# A nanobody against the V-type domain of butyrophilin-like protein 2

The nanobody covers a stretch of β-sheet and an adjoining loop on the Ig-like V-type domain of human butyrophilin-like protein 2. A target strand runs through the site from T85 to V91, acidic at E86 and E87 and more hydrophobic toward G89 and V91. Beside it lie target S76, L78 and Y35, and then the target loop from I39 to E42.

Target sequence: AGLGSAPSIHMEGPGESGVQLVCTARGWFPEPQVYWEDIRGEKLLAVSEHRIQDKDGLFYAEATLVVRNASAESVSCLVHNPVLTEEKGSVIS

Starting nanobody: QLQLVESGGGLVQPGGSLRLSCEASGFTFSMASLAWYRQAPGKQRELVAFIYRGGSTNYADSVKGRFTISRDNAKNTVYLQMNSLRPEDTAIYYCAKIIPHGGEGDAIEWGKGTPVTVSS

Structure prediction before any mutation:
């Protein structure tokens, strides 16, 4: 079991639905959990999530959040190793 | 609102012990990673220890074997047991909610700090 990269957050947009925040991480094992949280630790509903195993058996993880209100508080993306029960995250304001 | 309140600091002789506490409110404590940082006069704030939500820990090299971070989710409290204290441990100690990031973390909420002085 291993922790891969810390997640990277990329902004796309704005579009009609708002700004898309795309959280990505690679090199994780086993299959990680990926999710977005607000500053209170409450899970935010991503518009898409997926995990892909590469040829070396390690996982890529992705979760996309759409933010419509630019005055919103910071949000965090976390990637969690379910075996080690350890995570890495990134924060965007 | 999100709050972190430290207590337990004070004056102690070299070789002594102190136990710091940090009570948290305004967030889901059991899902959070928590850390202790410290800042000595004229120095940058530095990570001392952090604890993942699942209980795994990480320590700065300067405190390994002397300090222990722990948590009590029922009391929304994170602790720092400091043993074998040295004058260089003198600092204001801060509790923080962190997002772990490659061996350290990004603090997203800070306490106000509790001073610790180690002096003869």
């Amino acid at each position: 079991a291993g922790l891969g990269s810390a997640p990277s957050i990329h902004m796309e947009g704005p579009g009609e639905s708002g700004v898309q925040l795309v959280c990505t991480a690679r090199g994780w094992f086993p299959e990680p959990q990926v999710y977005w949280e607000d500053i209170r630790g409450e899970k935010l509903l991503a518009v898409s999530e997926h995990r892909i195993q590469d040829k070396d058996g390690l996982f890529y993880a992705e979760a996309t959040l759409v933010v419509r209100n630019a005055s919103a508080e910071s949000v965090s993306c976390l990637v969690h190793n379910p075996v080690l029960t350890e995570e890495k995250g990134s924060v965007i304001s | 609102q999100l709050q972190l309140v430290e207590s337990g600091g004070g004056l102690v002789q070299p070789g002594g012990s102190l136990r710091l506490s940090c009570e948290a409110s305004g967030f889901t404590f059991s899902m959070a990673s928590l850390a202790w940082y410290r800042q000595a006069p004229g120095k940058q704030r530095e990570l001392v220890a952090f604890i993942y939500r699942g209980g795994s820990t990480n320590y700065a090299d300067s405190v390994k074997g002397r300090f222990t971070i722990s948590r009590d989710n029922a009391k929304n409290t994170v602790y720092l047991q400091m043993n074998s204290l040295r004058p260089e441990d003198t600092a204001i100690y801060y509790c923080a909610k962190i997002i772990p990031h490659g061996g350290e973390g990004d603090a997203i909420e800070w306490g106000k700090g509790t001073p610790v002085t180690v002096s003869s």

Numbering is sequential along each chain and follows no antibody scheme; residues not marked as the target's belong to the nanobody. Every structure and outcome here comes from computational prediction, and nothing has been measured in an experiment.

At the start, F27 and T28 of CDR1 meet the target loop, while Y52, R53 and S56 of CDR2 cover target Y35, E86 and E87. In CDR3, P100 makes a backbone hydrogen bond with target G89. Each round makes substitutions in the best design so far, the template, and is compared with it.

## CDR3 along the target strand

Round 1 makes I99F, at a CDR3 isoleucine that rests against target G89 and V91. Computed binding goes down sharply. The variant has no reliable modelled pose, so its contacts are unknown, but a rigid ring may fit poorly this close to the sheet.

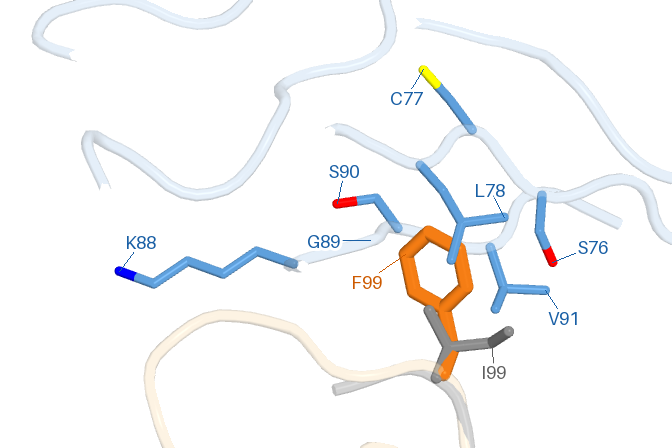
I99F overlaid on the template's pose near target L78, G89 and V91, with the old side chain gray, the new one orange and target residues blue. Each close-up shows one of several predicted models, with close polar atoms joined by dashes; some don't hold up in repeat predictions, and the text doesn't count them.

In round 2, H101G removes a CDR3 side chain at a position that only grazes target A6, G89 and S90. The result is a large drop in computed binding, and the complex cannot be placed with confidence. Such light contacts hardly explain the loss; glycine may instead make the loop too flexible.

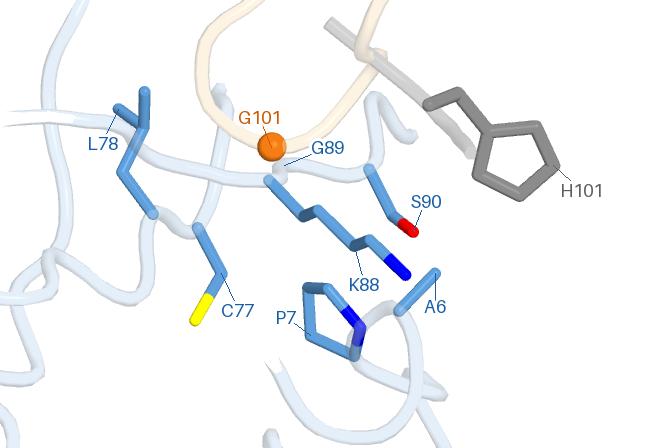
H101G on the template's pose, beside target A6, G89 and S90.

## The two ends of the strand

Round 3 pairs Y52T with I108A. Y52 lies against target E86 and E87, while I108 in CDR3 just reaches target V91. Computed binding falls steeply, leaving no trustworthy pose. Both side chains shrink, so lost packing is plausible, though the pair does not show which matters more.

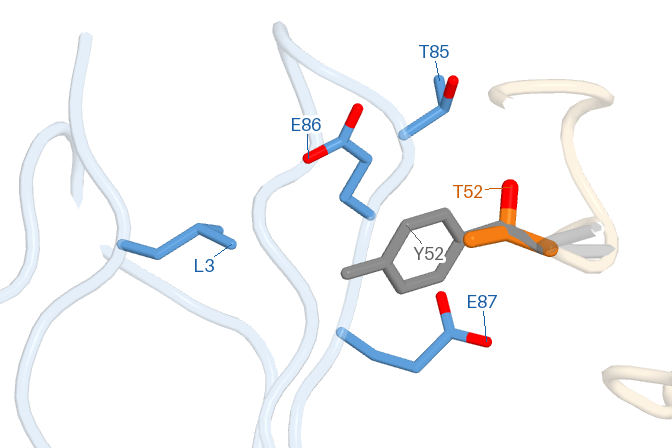
Y52T superimposed on the template's pose next to target E86 and E87.

Round 4 combines M31V in CDR1 with D106N and I108L in CDR3. Neither M31 nor D106 has a steady partner, and I108 brushes target V91. Computed binding goes up by a large margin, and this variant becomes the template. V31 now packs against target G41, L108 sits on target V91, and N106 lightly touches target G89 and V91. Leucine's shape may suit the valine better, and shedding a negative charge may help near an acidic surface, but no single substitution can take the credit.

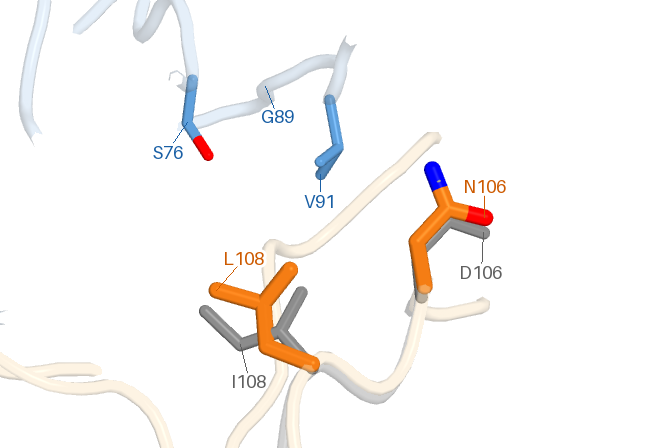
I108L and D106N with target S76, G89 and V91.

## CDR1, CDR2 and the glutamates

Round 5 tries T28D and R53V. T28 hydrogen-bonds to target E42 and, backbone to backbone, to target R40. In this template R53 hydrogen-bonds to target Y35, forms salt bridges with target E37 and E87, and packs against the latter. Computed binding goes down. D28 keeps only the backbone bond, V53 keeps only the packing, and V31 leaves target G41. Adding an acid and removing a base are both likely to be unfavorable among these glutamates.

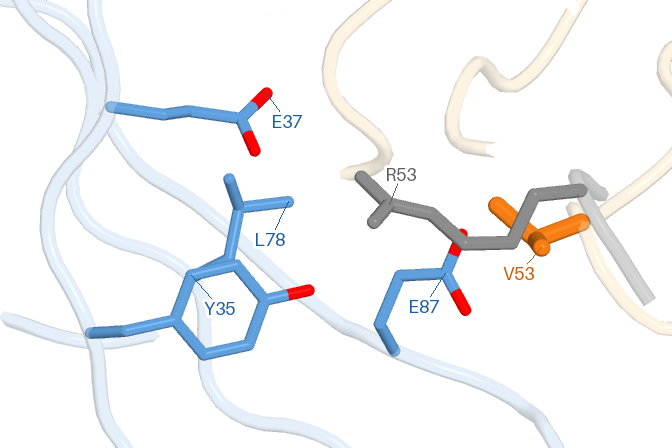
R53V among target Y35, E37, L78 and E87.

S33Y and Y52R come together in round 6. S33 in CDR1 now only skims target E87, while Y52 covers target E86 and E87. There is a large fall in computed binding, even though new contacts form. Y33 packs against and hydrogen-bonds to target E87, which also gains a salt bridge from R52 and a backbone bond from G102, and P100 reaches target L78. However, S56 loses its hold on target E86, and I99 loses a contact it had acquired with target S76. The interface appears to rearrange at a cost the new bonds do not repay.

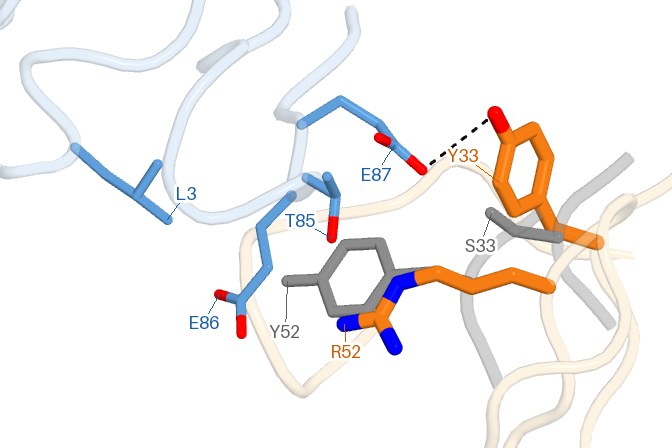
Y52R and S33Y facing target T85, E86 and E87.

## Side chains and backbone contacts of CDR2 and CDR3

Round 7 makes H101G and N106D. Here H101 leans on target A6 and hydrogen-bonds to the backbone of target G89, and N106 grazes target G89 and V91. Computed binding drops far below the template's, with no dependable pose. This agrees with H101G alone, so any cost of restoring the aspartate is hidden.

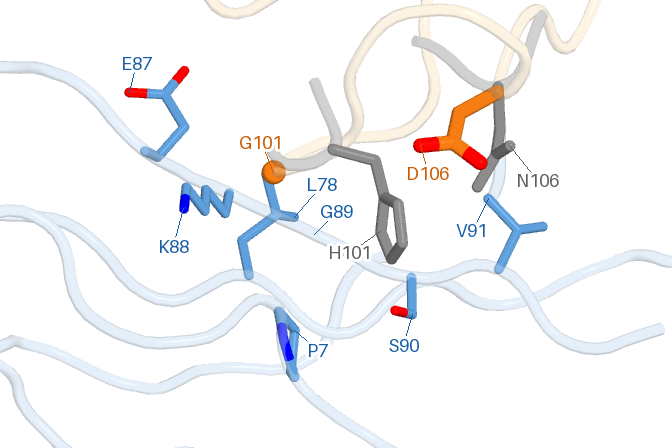
H101G and N106D laid onto the template's pose along target E87 to V91.

Round 8 brings Y52F, G54T and K97F. Y52 rests on target E86 and E87, G54 in CDR2 is just in reach of target T85, and K97 in CDR3 hydrogen-bonds to the backbone of target I39. Computed binding goes down heavily, and the pose is uncertain. Phenylalanine cannot make lysine's bond, but the missing tyrosine hydroxyl or the added bulk at 54 could also contribute.

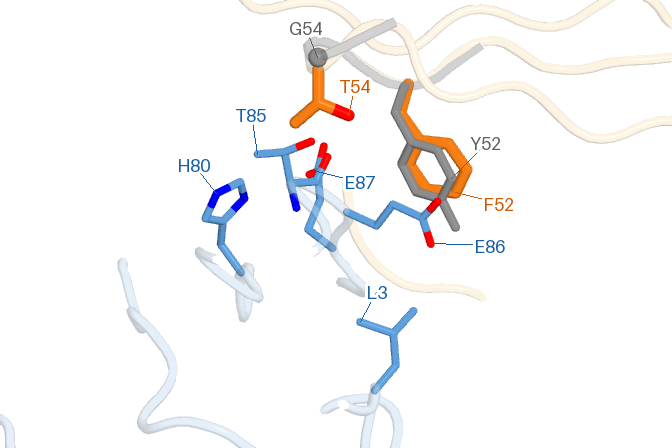
Y52F and G54T on the template's pose, near target H80, T85, E86 and E87.

In round 9, Y52S alone replaces the ring lying across target E86 and E87. The loss in computed binding is large. S52 does hydrogen-bond to target E86, but the ring's packing is gone, as is the contact of V31 with target G41. Glutamates have nonpolar stems, and covering them is probably worth more here than a small polar contact.

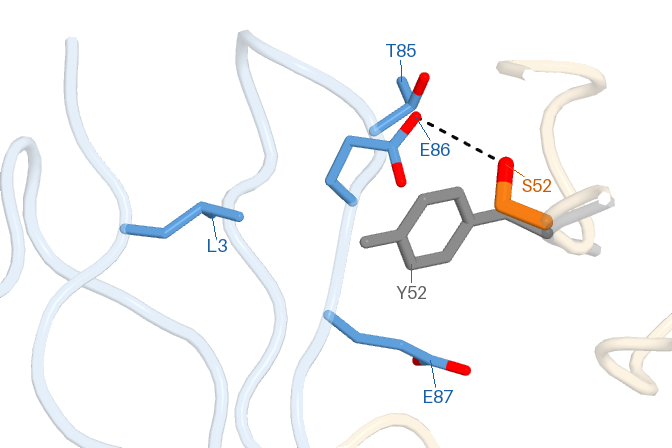
Y52S beside target L3, T85, E86 and E87.

Round 10 alters CDR3 with K97D, I99T and H101W. K97 bonds to the backbone of target I39, I99 nestles among target S76, L78, G89 and V91, and H101 contacts target A6 and G89. Computed binding goes a long way down, and no convincing pose emerges. Charge reversal, a polar group on a largely hydrophobic patch and a bulky indole are all possible causes.

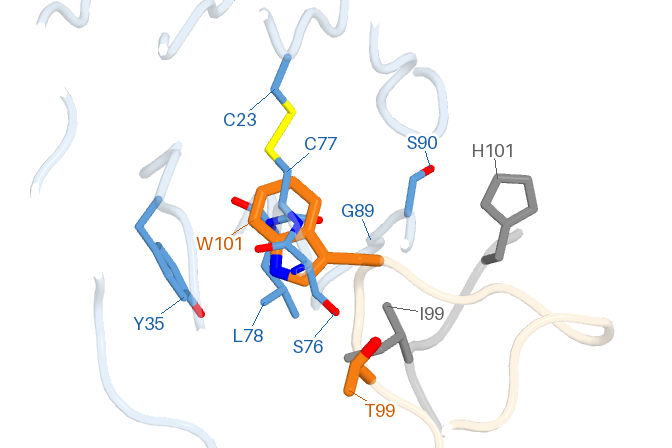
H101W and I99T overlaid on the template's pose with target S76, L78, G89 and S90.

Y52T, N106E and L108A make up round 11. Y52 covers target E86 and E87, N106 brushes target G89 and V91, and L108 presses on that valine. Computed binding declines steeply. Without a reliable pose the cause is open, though the variant trims packing side chains at both ends of the strand and adds a negative charge.

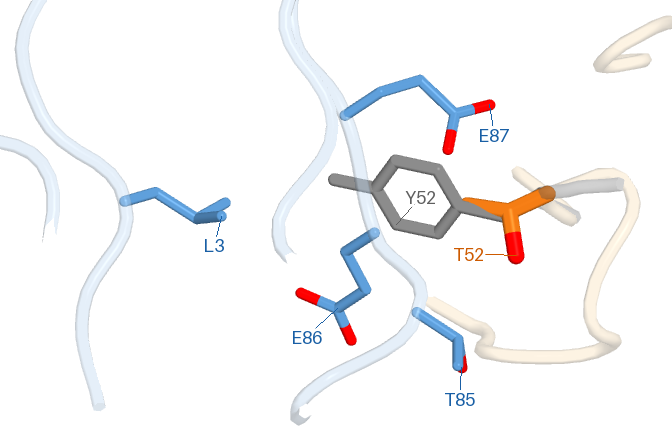
Y52T placed on the template's pose by target T85, E86 and E87.

## Around target E86, E87 and K88

Round 12 tests S56T with G102R. S56 packs against and hydrogen-bonds to target E86, and G102 in CDR3 has a glancing contact with target K88. A large decrease in computed binding follows, with no well-defined pose. Threonine keeps the hydroxyl, but its methyl may crowd the contact; arginine may restrict the loop or be repelled by the lysine.

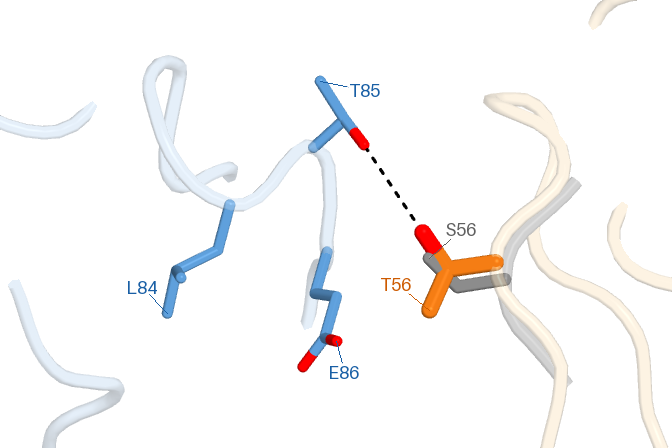
S56T next to target L84, T85 and E86.

Round 13 makes S33T, where the serine lightly touches target E87. Computed binding goes up, and T33 is carried into the template. The threonine touches that glutamate just as lightly, and V31 no longer packs against target G41, so the contacts do not explain the gain. A β-branched residue might steady the local backbone.

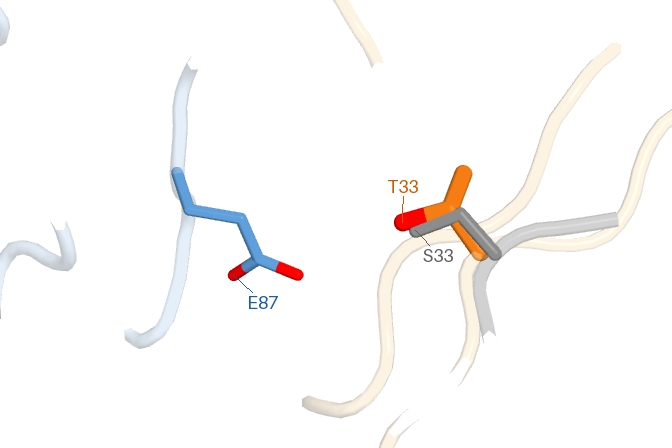
S33T beside target E87.

## The sheet beneath CDR3

Round 14 combines Y52N, I99D and H101G. Y52 lies on target E86 and E87, I99 on the patch around target L78 and V91, and H101 on target A6. Computed binding plunges, and the model offers no reliable placement. Burying an aspartate at 99 would probably be costly, although losing the ring at 52 and putting glycine at 101 have each hurt on their own.

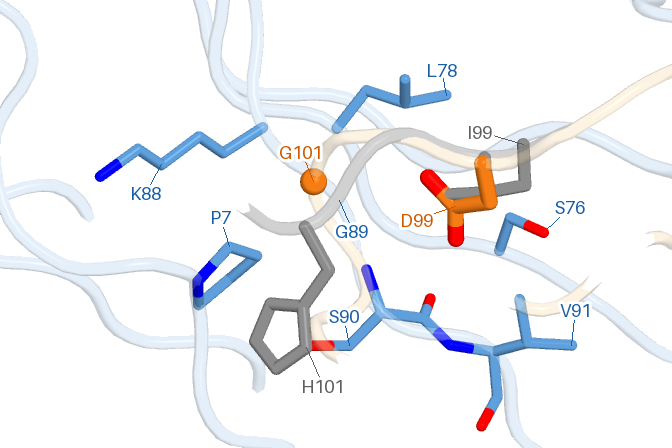
I99D and H101G on the template's pose over target S76, L78, G89 and V91.

In round 15, H101S and N106T replace a histidine resting on target A6 and an asparagine that just reaches target V91. Computed binding rises, and both substitutions join the template. S101 only grazes target A6, K88 and G89, but T106 packs against target V91 and I99 extends its contact to target S90. Threonine's methyl may complete a hydrophobic cluster with I99 and L108, though its effect is not isolated. The histidine ring is dispensable in this setting, which fits the idea that glycine's problem is flexibility.

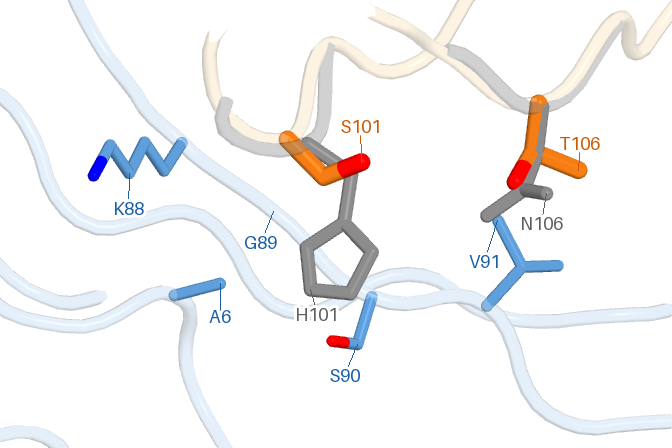
H101S and N106T with target A6 and K88 to V91.

Round 16 pairs A32S with I99P. A32 in CDR1 has no steady contact, whereas I99 touches target S76, L78, G89, S90 and V91. Computed binding goes down greatly, with the pose unresolved. Proline is the likelier cause, since it shortens the side chain's reach and constrains the backbone next to P100, but A32S cannot be excluded.

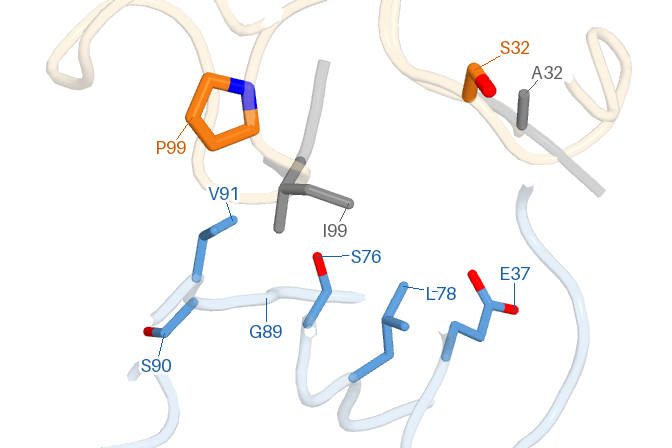
I99P and A32S with target E37, S76, L78 and V91.

## The acidic and hydrophobic patches

Round 17 makes Y52H and S101Q, changing the ring over target E86 and E87 and the serine that skims target A6, K88 and G89. Computed binding falls, though less steeply than in the earlier rounds that change Y52. H52 still packs against both glutamates, and Q101 brushes target G89 and S90. A flat ring may preserve part of tyrosine's role, but either substitution could account for the loss.

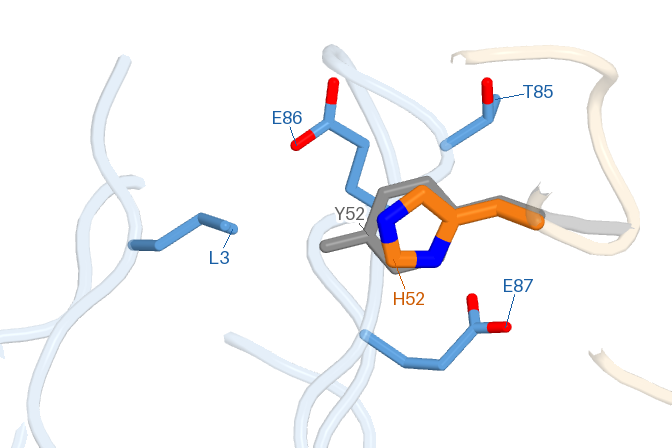
Y52H near target T85, E86 and E87.

In round 18, I99R replaces the isoleucine seated among target S76, L78 and G89 to V91. Computed binding drops sharply, and no credible pose remains. Although the target has acids nearby, this patch seems to need a compact, nonpolar side chain, in keeping with the result for phenylalanine.

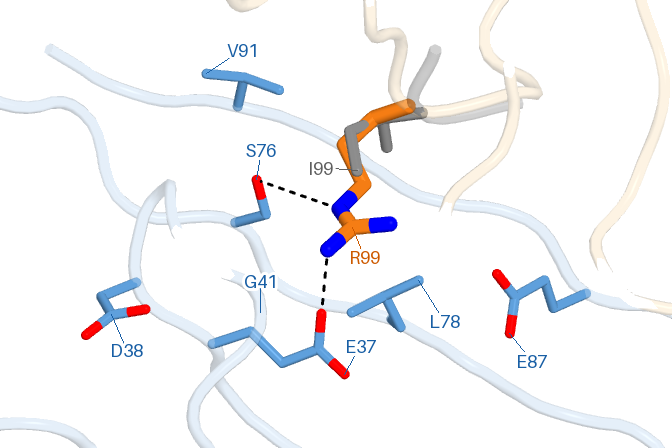
I99R amid target E37, S76, L78, E87 and V91.

Round 19 takes Y52T on its own, again at the ring covering target E86 and E87. Computed binding goes down by a wide margin. T52 scarcely reaches target E86, S56 stops packing there, and R53 and P100 stop packing against target E87. Tyrosine thus appears to support its neighbors' contacts as well as its own.

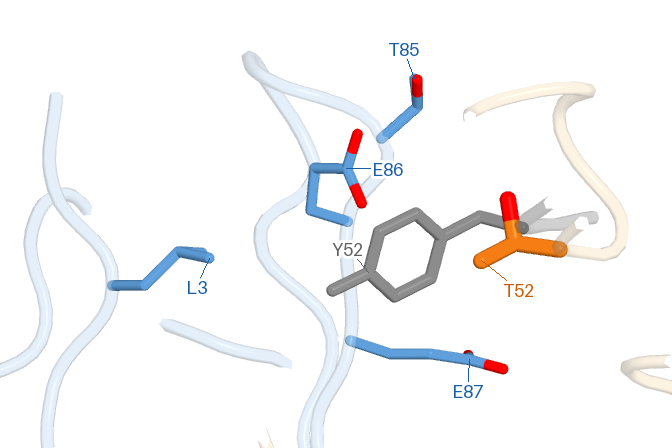
Y52T with target L3, T85, E86 and E87.

## The whole interface

The best design is the template from round 15, carrying M31V, S33T, H101S, D106T and I108L relative to the start. Its computed binding is far above the starting design's, and its interface is predicted with confidence.

Its sequence: QLQLVESGGGLVQPGGSLRLSCEASGFTFSVATLAWYRQAPGKQRELVAFIYRGGSTNYADSVKGRFTISRDNAKNTVYLQMNSLRPEDTAIYYCAKIIPSGGEGTALEWGKGTPVTVSS

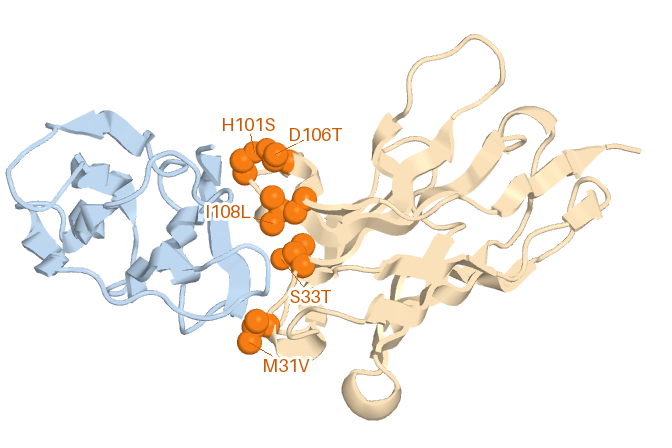
The final complex, with the target pale blue, the nanobody pale orange and side chains that differ from the start as orange spheres.

The predictions favor a binder that holds both ends of the target strand. The clearest preferences are tyrosine at 52, spread over target E86 and E87, and isoleucine at 99, on the patch around target L78, G89 and V91. Every variant that changes either has lower computed binding. Threonine is favored over serine at 33. T106 and L108 against target V91, along with V31 and S101, belong to favored combinations, although none is tested alone.

Around this core, the favored designs keep a set of hydrogen bonds: T28 to target R40 and E42, R53 to target Y35, S56 to target E86, K97 to the backbone of target I39, and P100 to the backbone of target G89. Their individual contributions are not isolated, nor are those of L2 and F27, which rest on target I39 and R40. The predictions argue against small polar residues at 52, aromatic or charged ones at 99, glycine at 101 and, less certainly, added negative charge. On this acidic surface, they do not reward a new salt bridge or hydrogen bond that comes at the expense of close packing.